The starting design is a helical minibinder of 73 residues, modelled against a LamG-like jellyroll fold domain-containing protein from Paenibacillus sp. YN15. The target sequence may represent a single domain.

Target sequence: MSSGQPLVLVFLAIKMLQKTAQKSARAASRDMIRFWELPESFLLEVDDLREGGGFSLDLWLKLESLEEGQMIADTTASSGVGLRLCTGPHGTLRLEMSDGRSGSYWDSDAGLLQTGKWHHAAVIVDGGPKLILFVMDGILCDGGEERPFGWGRFNRELRSVTSGAPLRTGTSRGIELAVLRFYNRALRTSEAVGNFQAGKD

Starting design: SLEAMWEELEKNEAMEDAVLLMVKQGAKNGSYDEEGILGKSGLSDEEKAKVVSFYKEFYKAMKDTPEWELFKQ

Co-folded model of the target and the binder:
């Protein structure tokens, strides 16, 4: 077991962040709202991540299985450029993204998803500080029992993840989507909590 | 310890609110609006001293960590 001091401070910081998000929770604007029933031709555009661009996916989903590799939302082109939300190892959600040269990924905390239950998930990508965050059922991922923290830093050289390929959703087995929203900016964690509190309709 | 200080502070909603706002402003701006946060808080002088003491120690411990970036949101 490692020294408790740095880990204790990380846990305290996460506790304080969650409190802040809850106290200022406010649903995000719907100006870039997209639903799973949108035409397959819909194209997601993300400002250059190296230049401080960002995006967020915000959705309600129900999974029959937690098997790794189930595609939930995907814009990846044959070139490898794009972004993809899928089930990860250990019953997580995973965001993957690539500009065709380099890529990055990060997972939500393990143990949060249950089969047959509706969950709210938000993944927030912020090109300023180069962060990938997950907010699951209104709670900012903190690393759980398996990791020291719940956010990832992505490759600082990562640029455009705009693929030009249409968004595809829920094509894997056993996935129901109630709401899927795309934002062409990093949501604040208070907005993700607010979207959760607003419910899946 | 910071954890013990926080456990005491979080029992008082006004103290908790002040600390969280001070940390957010401190992370974003390098300083906080003392009058806007503490001057208008309704906190006693003793309570203000505890809040300031926590903020100073927290800032000192956290300012060079990756976690500090999350408070800038």
């Amino acid at each position: 077991m490692s020294s408790g001091q740095p880990l204790v401070l990380v846990f305290l910081a996460i506790k304080m962040l969650q409190k802040t998000a809850q106290k200022s929770a406010r649903a995000a604007s719907r100006d870039m709202i997209r639903f799973w029933e949108l035409p397959e031709s819909f194209l997601l555009e993300v400002d250059d991540l190296r230049e401080g661009g960002g995006f967020s996916l915000d959705l309600w989903l129900k999974l029959e299985s937690l098997e790794e590799g189930q595609m939930i939302a995907d814009t990846t082109a044959s070139s490898g450029v794009g972004l993809r939300l899928c089930t990860g190892p250990h019953g997580t959600l995973r965001l993957e993204m690539s500009d065709g040269r380099s890529g990055s990924y990060w997972d939500s905390d393990a143990g949060l998803l249950q089969t047959g239950k509706w969950h709210h998930a938000a993944v927030i990508v912020d090109g300023g500080p180069k962060l990938i965050l997950f907010v699951m059922d209104g709670i900012l991922c903190d690393g759980g029992e398996e990791r020291p923290f719940g956010w990832g830093r992505f490759n600082r050289e990562l640029r455009s993840v705009t693929s030009g390929a249409p968004l595809r959703t829920g094509t894997s087995r056993g996935i129901e989507l109630a709401v899927l929203r795309f934002y062409n900016r990093a949501l604040r964690t208070s907005e993700a909590v607010g979207n959760f509190q607003a419910g899946k309709d | 310890s910071l954890e013990a200080m926080w456990e005491e502070l979080e029992k008082n909603e006004a103290m908790e609110d002040a600390v969280l706002l001070m940390v957010k402003q401190g992370a974003k701006n390098g300083s906080y609006d003392e009058e806007g946060i503490l001057g208008k808080s309704g906190l006693s002088d003793e309570e203000k001293a505890k809040v300031v003491s926590f903020y100073k120690e927290f800032y000192k411990a956290m300012k060079d960590t990756p976690e500090w970036e999350l408070f800038k949101q």

The binder lies mainly along a helix near the target's N-terminus. Its Trp6, Leu20, Phe54, Phe58 and Phe71 cover a nonpolar strip that includes target Leu12, Ala13, Met16 and Leu17. Alongside, binder Glu10 forms a salt bridge with target Lys15, while Glu16 and Asp17 engage target Lys19 and Lys23. The binder's C-terminal end reaches a second patch around target Leu131, Trp151 and Thr189. All structures and effects on binding described here are computed, not measured.

## Candidate 1

K24R/F54Y is predicted to destabilize the complex relative to the starting design. Binder Lys24 has no persistent target contact, whereas Phe54, in helix 4, rests on target Leu12 and Met16. Tyrosine would bring a hydroxyl to this nonpolar surface, a possible cost, but the candidate cannot be placed reliably and the swaps cannot be separated.

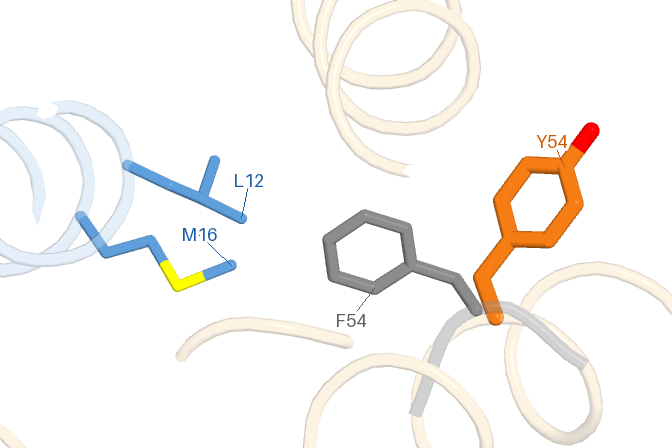
F54Y beside target Leu12 and Met16, with the old side chain gray, the new one orange and target residues blue. The close-ups each come from a single predicted structure, whose polar contacts are dashed; a bond that most other predictions lack is treated as absent in the text.

## Candidate 2

For W6L/E10V/F71Y, the prediction is a destabilized complex. In the running best, binder Trp6 covers target Leu12, Lys15 and Met16, Glu10 pairs with Lys15, and Phe71 lies against Ala13, Met16 and Leu17. The new binding mode is uncertain. A smaller side chain at 6, the lost charge at 10 and a hydroxyl at 71 could each contribute.

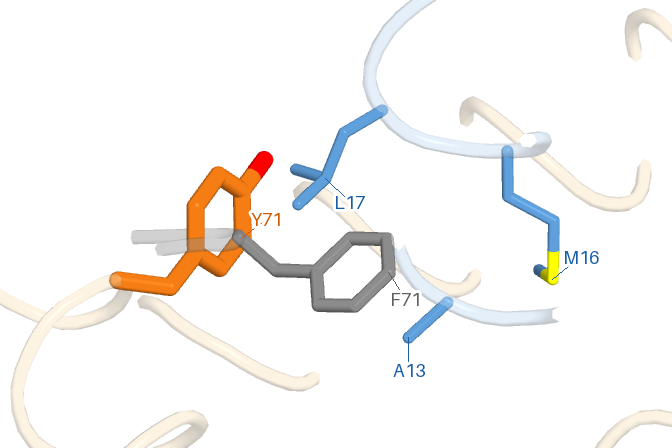
F71Y laid onto the earlier design's pose, with target Ala13, Met16 and Leu17.

## Candidate 3

W6Y/Q73M is predicted to stabilize the complex and becomes the running best. Binder Tyr6 keeps tryptophan's contacts with target Leu12, Lys15 and Met16. At the binder's terminus, glutamine's hydrogen bonds to target Thr189 give way to methionine nestling against Leu133, which suggests that this strand surface suits a nonpolar side chain. Elsewhere, binder Phe58 replaces Ala61 against target Leu9, and Pro66 meets target Ser3.

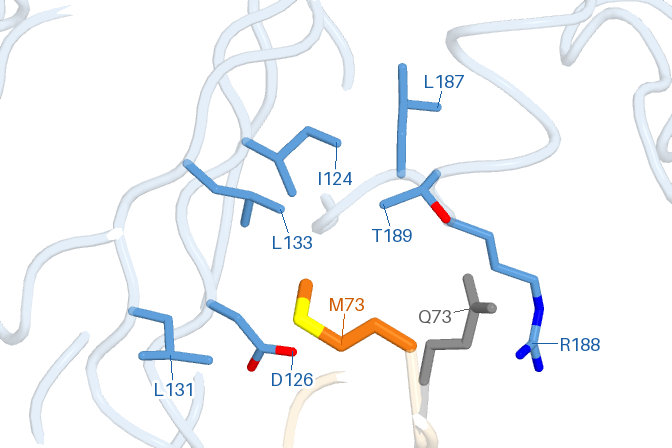
Q73M among target residues including Leu131, Leu133 and Thr189.

## Candidate 4

L2E/K24M/F54I is predicted to destabilize the complex greatly. Binder Leu2 only grazes target Leu9 and Leu12, and Lys24 sits near the like-charged target Arg188. Methionine would remove that repulsion, but glutamate puts a charge beside the leucines, and isoleucine removes the ring covering target Leu12 and Met16. Without a dependable model, these costs remain inferences.

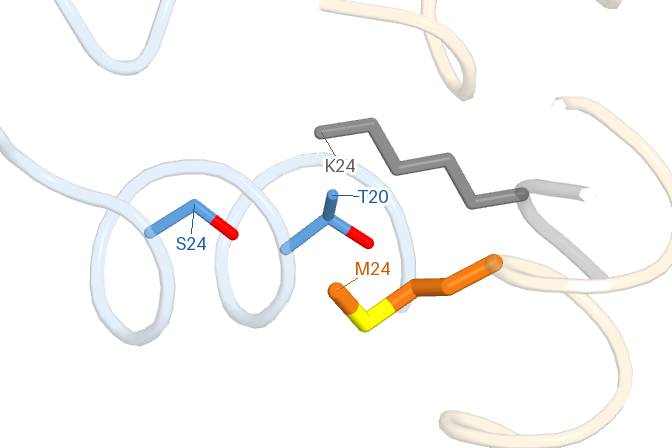
K24M with target Thr20 and Ser24.

## Candidate 5

A large destabilization is predicted for Y6A/K28Y/A61L. Alanine cannot span target Leu12, Lys15 and Met16 as binder Tyr6 does, a plausible source of the loss. Binder Lys28 lies near target Arg188, and Ala61 brushes Gln5 and Leu9. How their replacements fit is unknown, since the candidate's placement is unresolved.

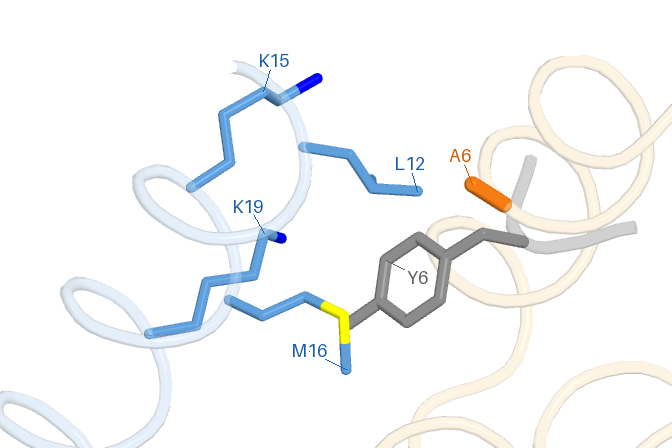
Y6A with target Leu12, Lys15, Met16 and Lys19.

## Candidate 6

E13D/E16D/F58N is expected to destabilize the complex severely. In helix 2, binder Glu13 just reaches target Lys23, and Glu16 forms salt bridges with Lys19 and Lys23. Aspartate keeps the charge but shortens the reach. Asparagine, meanwhile, replaces a ring seated on target Leu9, Leu12, Ala13 and Met16 with a small polar group. Either change could matter, and no trustworthy structure distinguishes them.

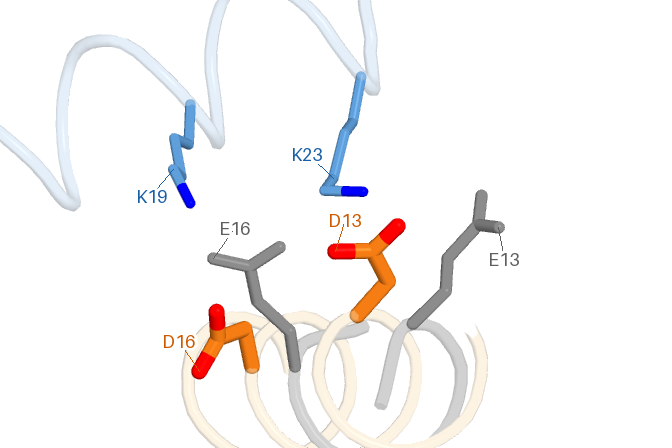
E16D and E13D laid onto the earlier design's pose, with target Lys19 and Lys23.

## Candidate 7

G26A/M73Q is predicted to destabilize the complex. Binder position 26 makes no lasting target contact as either residue. The restored Gln73 lies against target Arg188, giving up methionine's contact with Leu133, while binder Ala61 regains target Leu9. Read with candidate 3, this points to a preference for methionine at 73, although neither candidate changes that position alone.

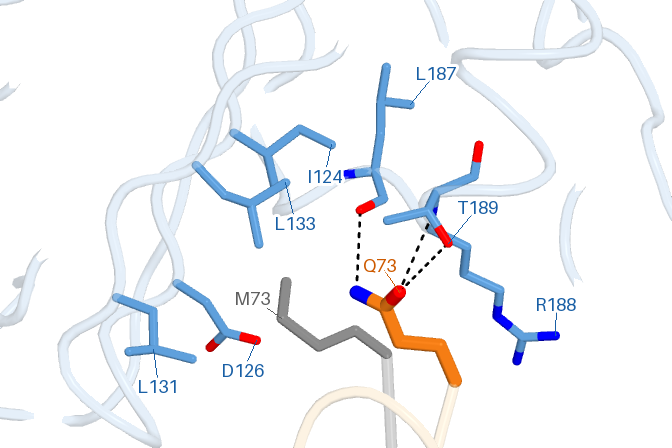
M73Q among target residues including Leu133, Arg188 and Thr189.

## Candidate 8

With E3D/Y6F/F54L, the complex is predicted to be strongly destabilized. Binder Glu3 leans on target Val8, Tyr6 on Leu12, Lys15 and Met16, and Phe54 on Leu12 and Met16. Each swap trims a contacting side chain, so the loss may be cumulative. The candidate has no reliable docked structure to confirm this.

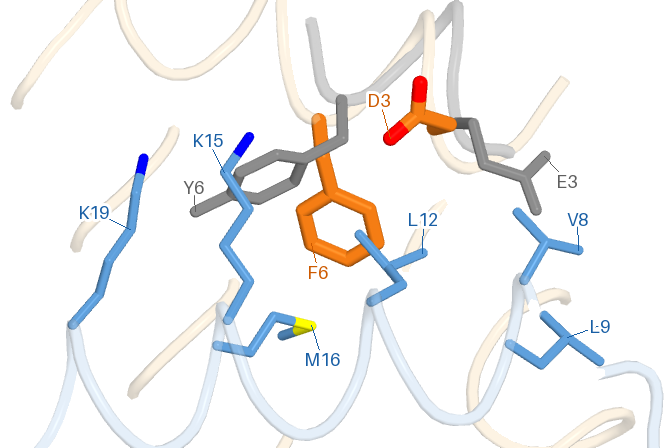
Y6F and E3D with target residues including Val8, Leu12, Lys15 and Met16.

## Candidate 9

V23W/F58I is predicted to destabilize the complex substantially. Binder Val23 sits at the fringe of target Met16, where tryptophan may be too bulky. Isoleucine at 58 stays nonpolar but lacks the flat ring that covers target Leu9, Leu12, Ala13 and Met16. Crowding and lost coverage are both possible, as the new arrangement is uncertain.

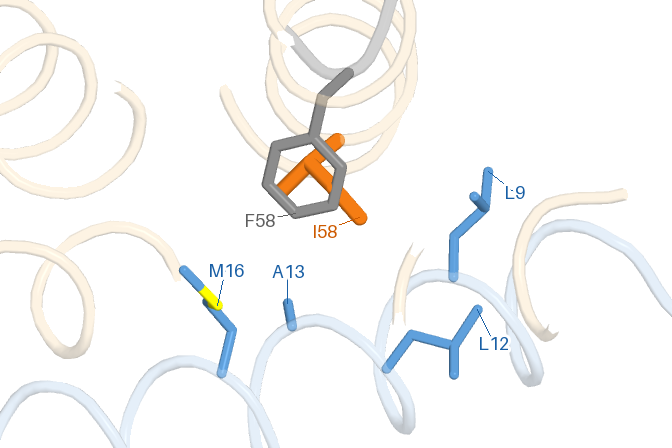
F58I with target Leu9, Leu12, Ala13 and Met16.

## Candidate 10

The pair E3D/L20M is predicted to destabilize the complex. Binder Glu3 contacts target Val8, and Leu20 fits against Met16, Lys19 and Lys23. Aspartate is shorter than glutamate, and methionine is more flexible than leucine, so either might loosen the fit. The modelling does not settle on a binding mode.

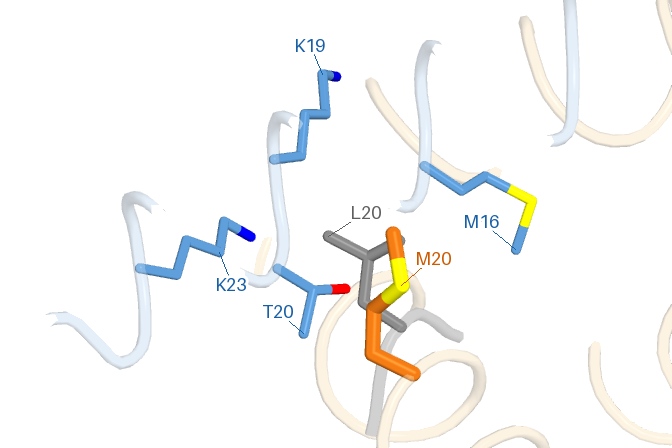
L20M with target Met16, Lys19, Thr20 and Lys23.

## Candidate 11

E16K/L70Y/F71N brings a large predicted destabilization. Lysine at binder position 16 would face target Lys19 and Lys23, probably turning attraction into repulsion. In helix 5, tyrosine adds bulk where Leu70 meets target Leu17 and Trp151, and asparagine removes the ring lying on Ala13, Met16 and Leu17. No dependable structure shows which matters most.

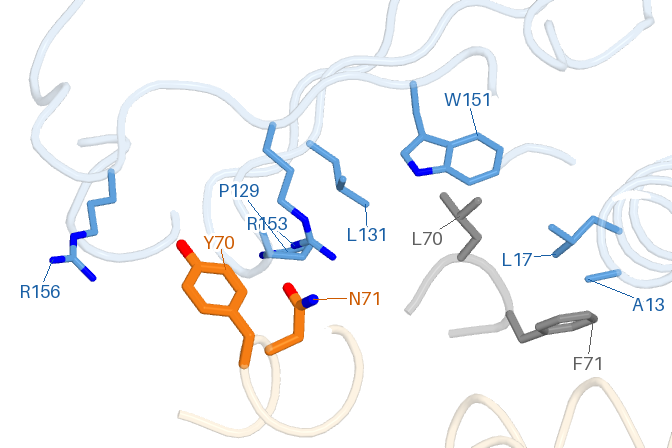
L70Y and F71N laid onto the earlier design's pose, with target residues including Ala13, Leu17 and Trp151.

## Candidate 12

K24T/L70V is predicted to stabilize the complex, and both swaps enter the running best. Binder Thr24 lightly touches target Thr20 and removes a positive charge near Arg188. This may help, although the same charge removal in candidate 4 does not rescue its accompanying swaps. The smaller Val70 retains target Leu17 and Trp151. Binder Met73 now also reaches target Ile124, Asp126 and Pro129, suggesting a closer terminal fit, while Pro66 leaves target Ser3.

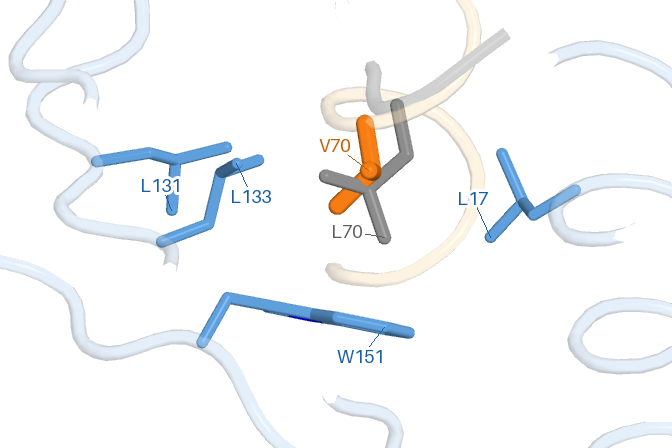
L70V with target Leu17, Leu131, Leu133 and Trp151.

## Candidate 13

The prediction for G26A/A49E/P66V is a stabilized complex, making this the running best. Binder positions 26 and 49 have no stable target contact before or after. Pro66 only skims target Arg153, whereas Val66 rests on Leu131, plausibly extending the nonpolar interface. Binder Met62 and Thr65 gain target Gln5 and Ser3, respectively, and Phe71 loses Ala13. G26A also occurs in candidate 7, so it does not ensure a gain.

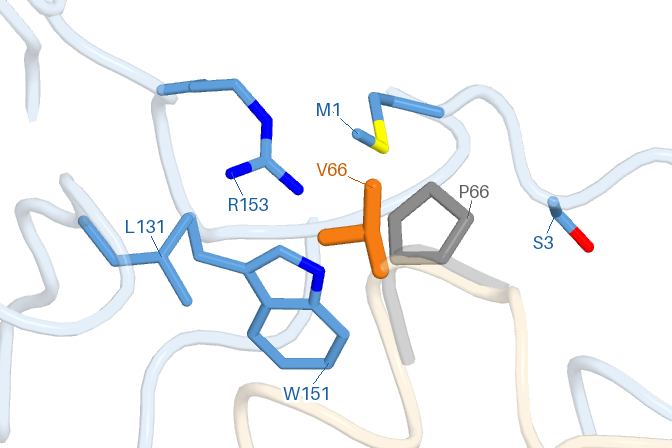
P66V with target residues including Leu131, Trp151 and Arg153.

## Candidate 14

L9F/K60E/K72D is predicted to stabilize the complex and is carried forward. Binder positions 9 and 60 remain without consistent target contacts. Lys72 is at the edge of target Arg188, and its replacement, Asp72, hydrogen-bonds to that arginine through the backbone. The charge reversal may also suit this positive neighbor. Binder Glu10 and Glu67 gain contact with target Lys15 and Trp151, respectively, while Met62 loses Gln5 and Met73 loses Pro129.

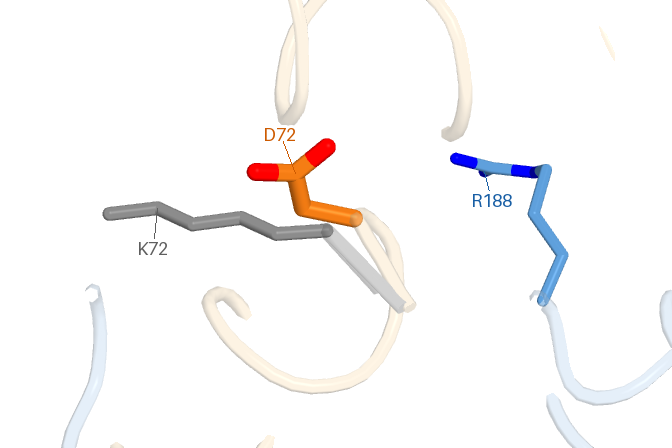
K72D with target Arg188.

## Candidate 15

E3Q/L20M/F71L is predicted to destabilize the complex sharply. The swaps neutralize the binder residue beside target Val8, alter the shape lying against Met16, Lys19 and Lys23, and remove the ring over Ala13, Met16 and Leu17. Leucine may cover that last surface less well, but the candidate's position is too uncertain to tell.

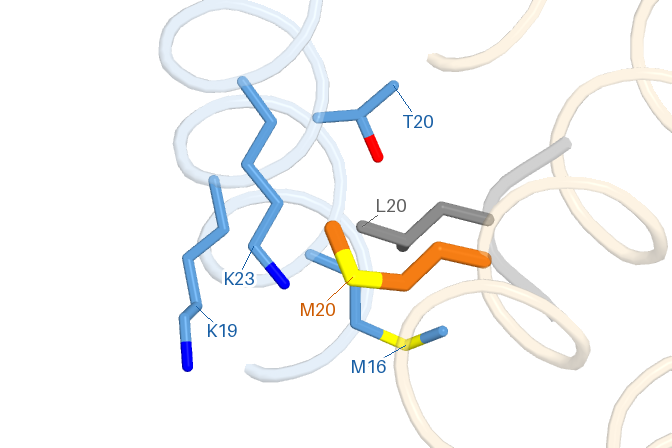
L20M with target Met16, Lys19, Thr20 and Lys23.

## Candidate 16

For L20I/K28F/E69L, the expected destabilization is large. Isoleucine moves the branch point of binder Leu20, which contacts target Met16, Lys19 and Lys23. Leucine at 69 cannot keep glutamate's salt bridge with target Arg153, beside Pro129. These changes may outweigh any relief from removing binder Lys28 near target Arg188, though no reliable model emerges.

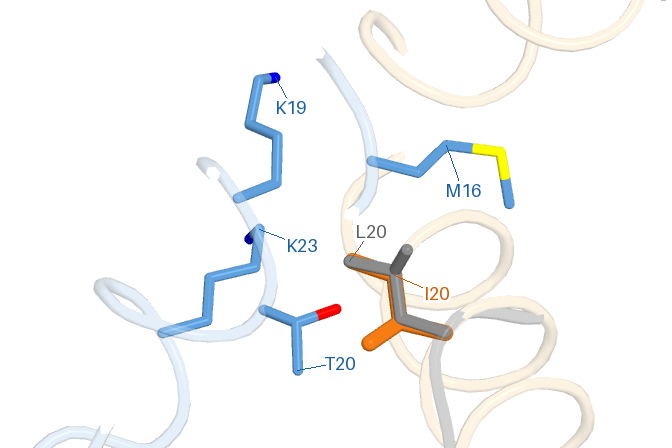
L20I laid onto the earlier design's pose, with target Met16, Lys19, Thr20 and Lys23.

## Candidate 17

L20M/F58W is predicted to destabilize the complex greatly, leaving its geometry undetermined. Binder Leu20 and Phe58 both contact target Met16, and Phe58 also covers Leu12 and Ala13. Tryptophan stays aromatic but may be too large here. Every candidate containing L20M fares worse, although that swap is never tested alone.

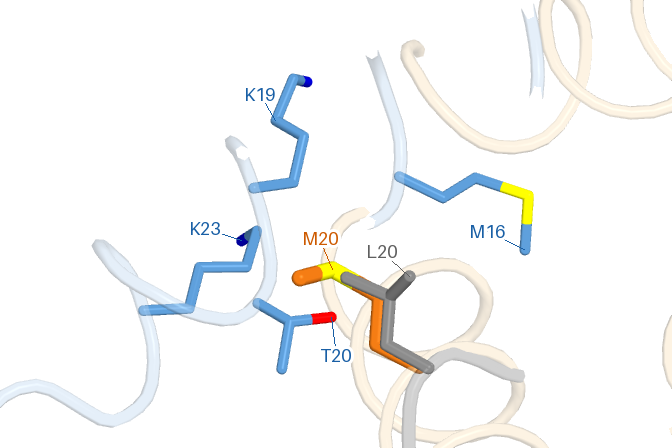
L20M laid onto the earlier design's pose, with target Met16, Lys19, Thr20 and Lys23.

## The final design and what the target favors

Candidate 14 is the best overall. It carries W6Y/L9F/K24T/G26A/A49E/K60E/P66V/L70V/K72D/Q73M, has a confidently modelled interface, and is predicted to form a far more stable complex than the starting design.

Final design: SLEAMYEEFEKNEAMEDAVLLMVTQAAKNGSYDEEGILGKSGLSDEEKEKVVSFYKEFYEAMKDTVEWEVFDM

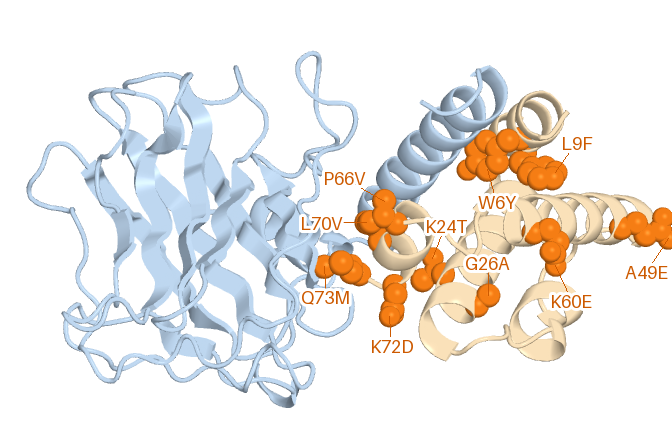
The whole final complex, with the target pale blue, the binder pale orange and side chains that differ from the start as orange spheres.

Because every candidate combines swaps, preferences at single positions are inferences. Along the target helix from Leu12 to Leu17, the predictions favor aromatic cover from binder Tyr6, Phe54, Phe58 and Phe71, with Leu20 beside them. Target Lys15, Lys19 and Lys23 are matched by acidic binder residues Glu10, Glu13, Glu16 and Asp17.

At the second patch, the predictions favor compact valines at binder positions 66 and 70 against target Leu17, Leu131 and Trp151, and methionine at 73 against Leu131 and Leu133. Binder Glu69 pairs with target Arg153. Near target Arg188, neutral Thr24 and acidic Asp72 appear preferable to the binder's original lysines.

The predictions argue against replacing the binder's three interface phenylalanines, even with other aromatics, substituting Leu20, or shrinking Tyr6. They also disfavor shortening, neutralizing or reversing the acidic side chains that pair with the target's lysines and Arg153.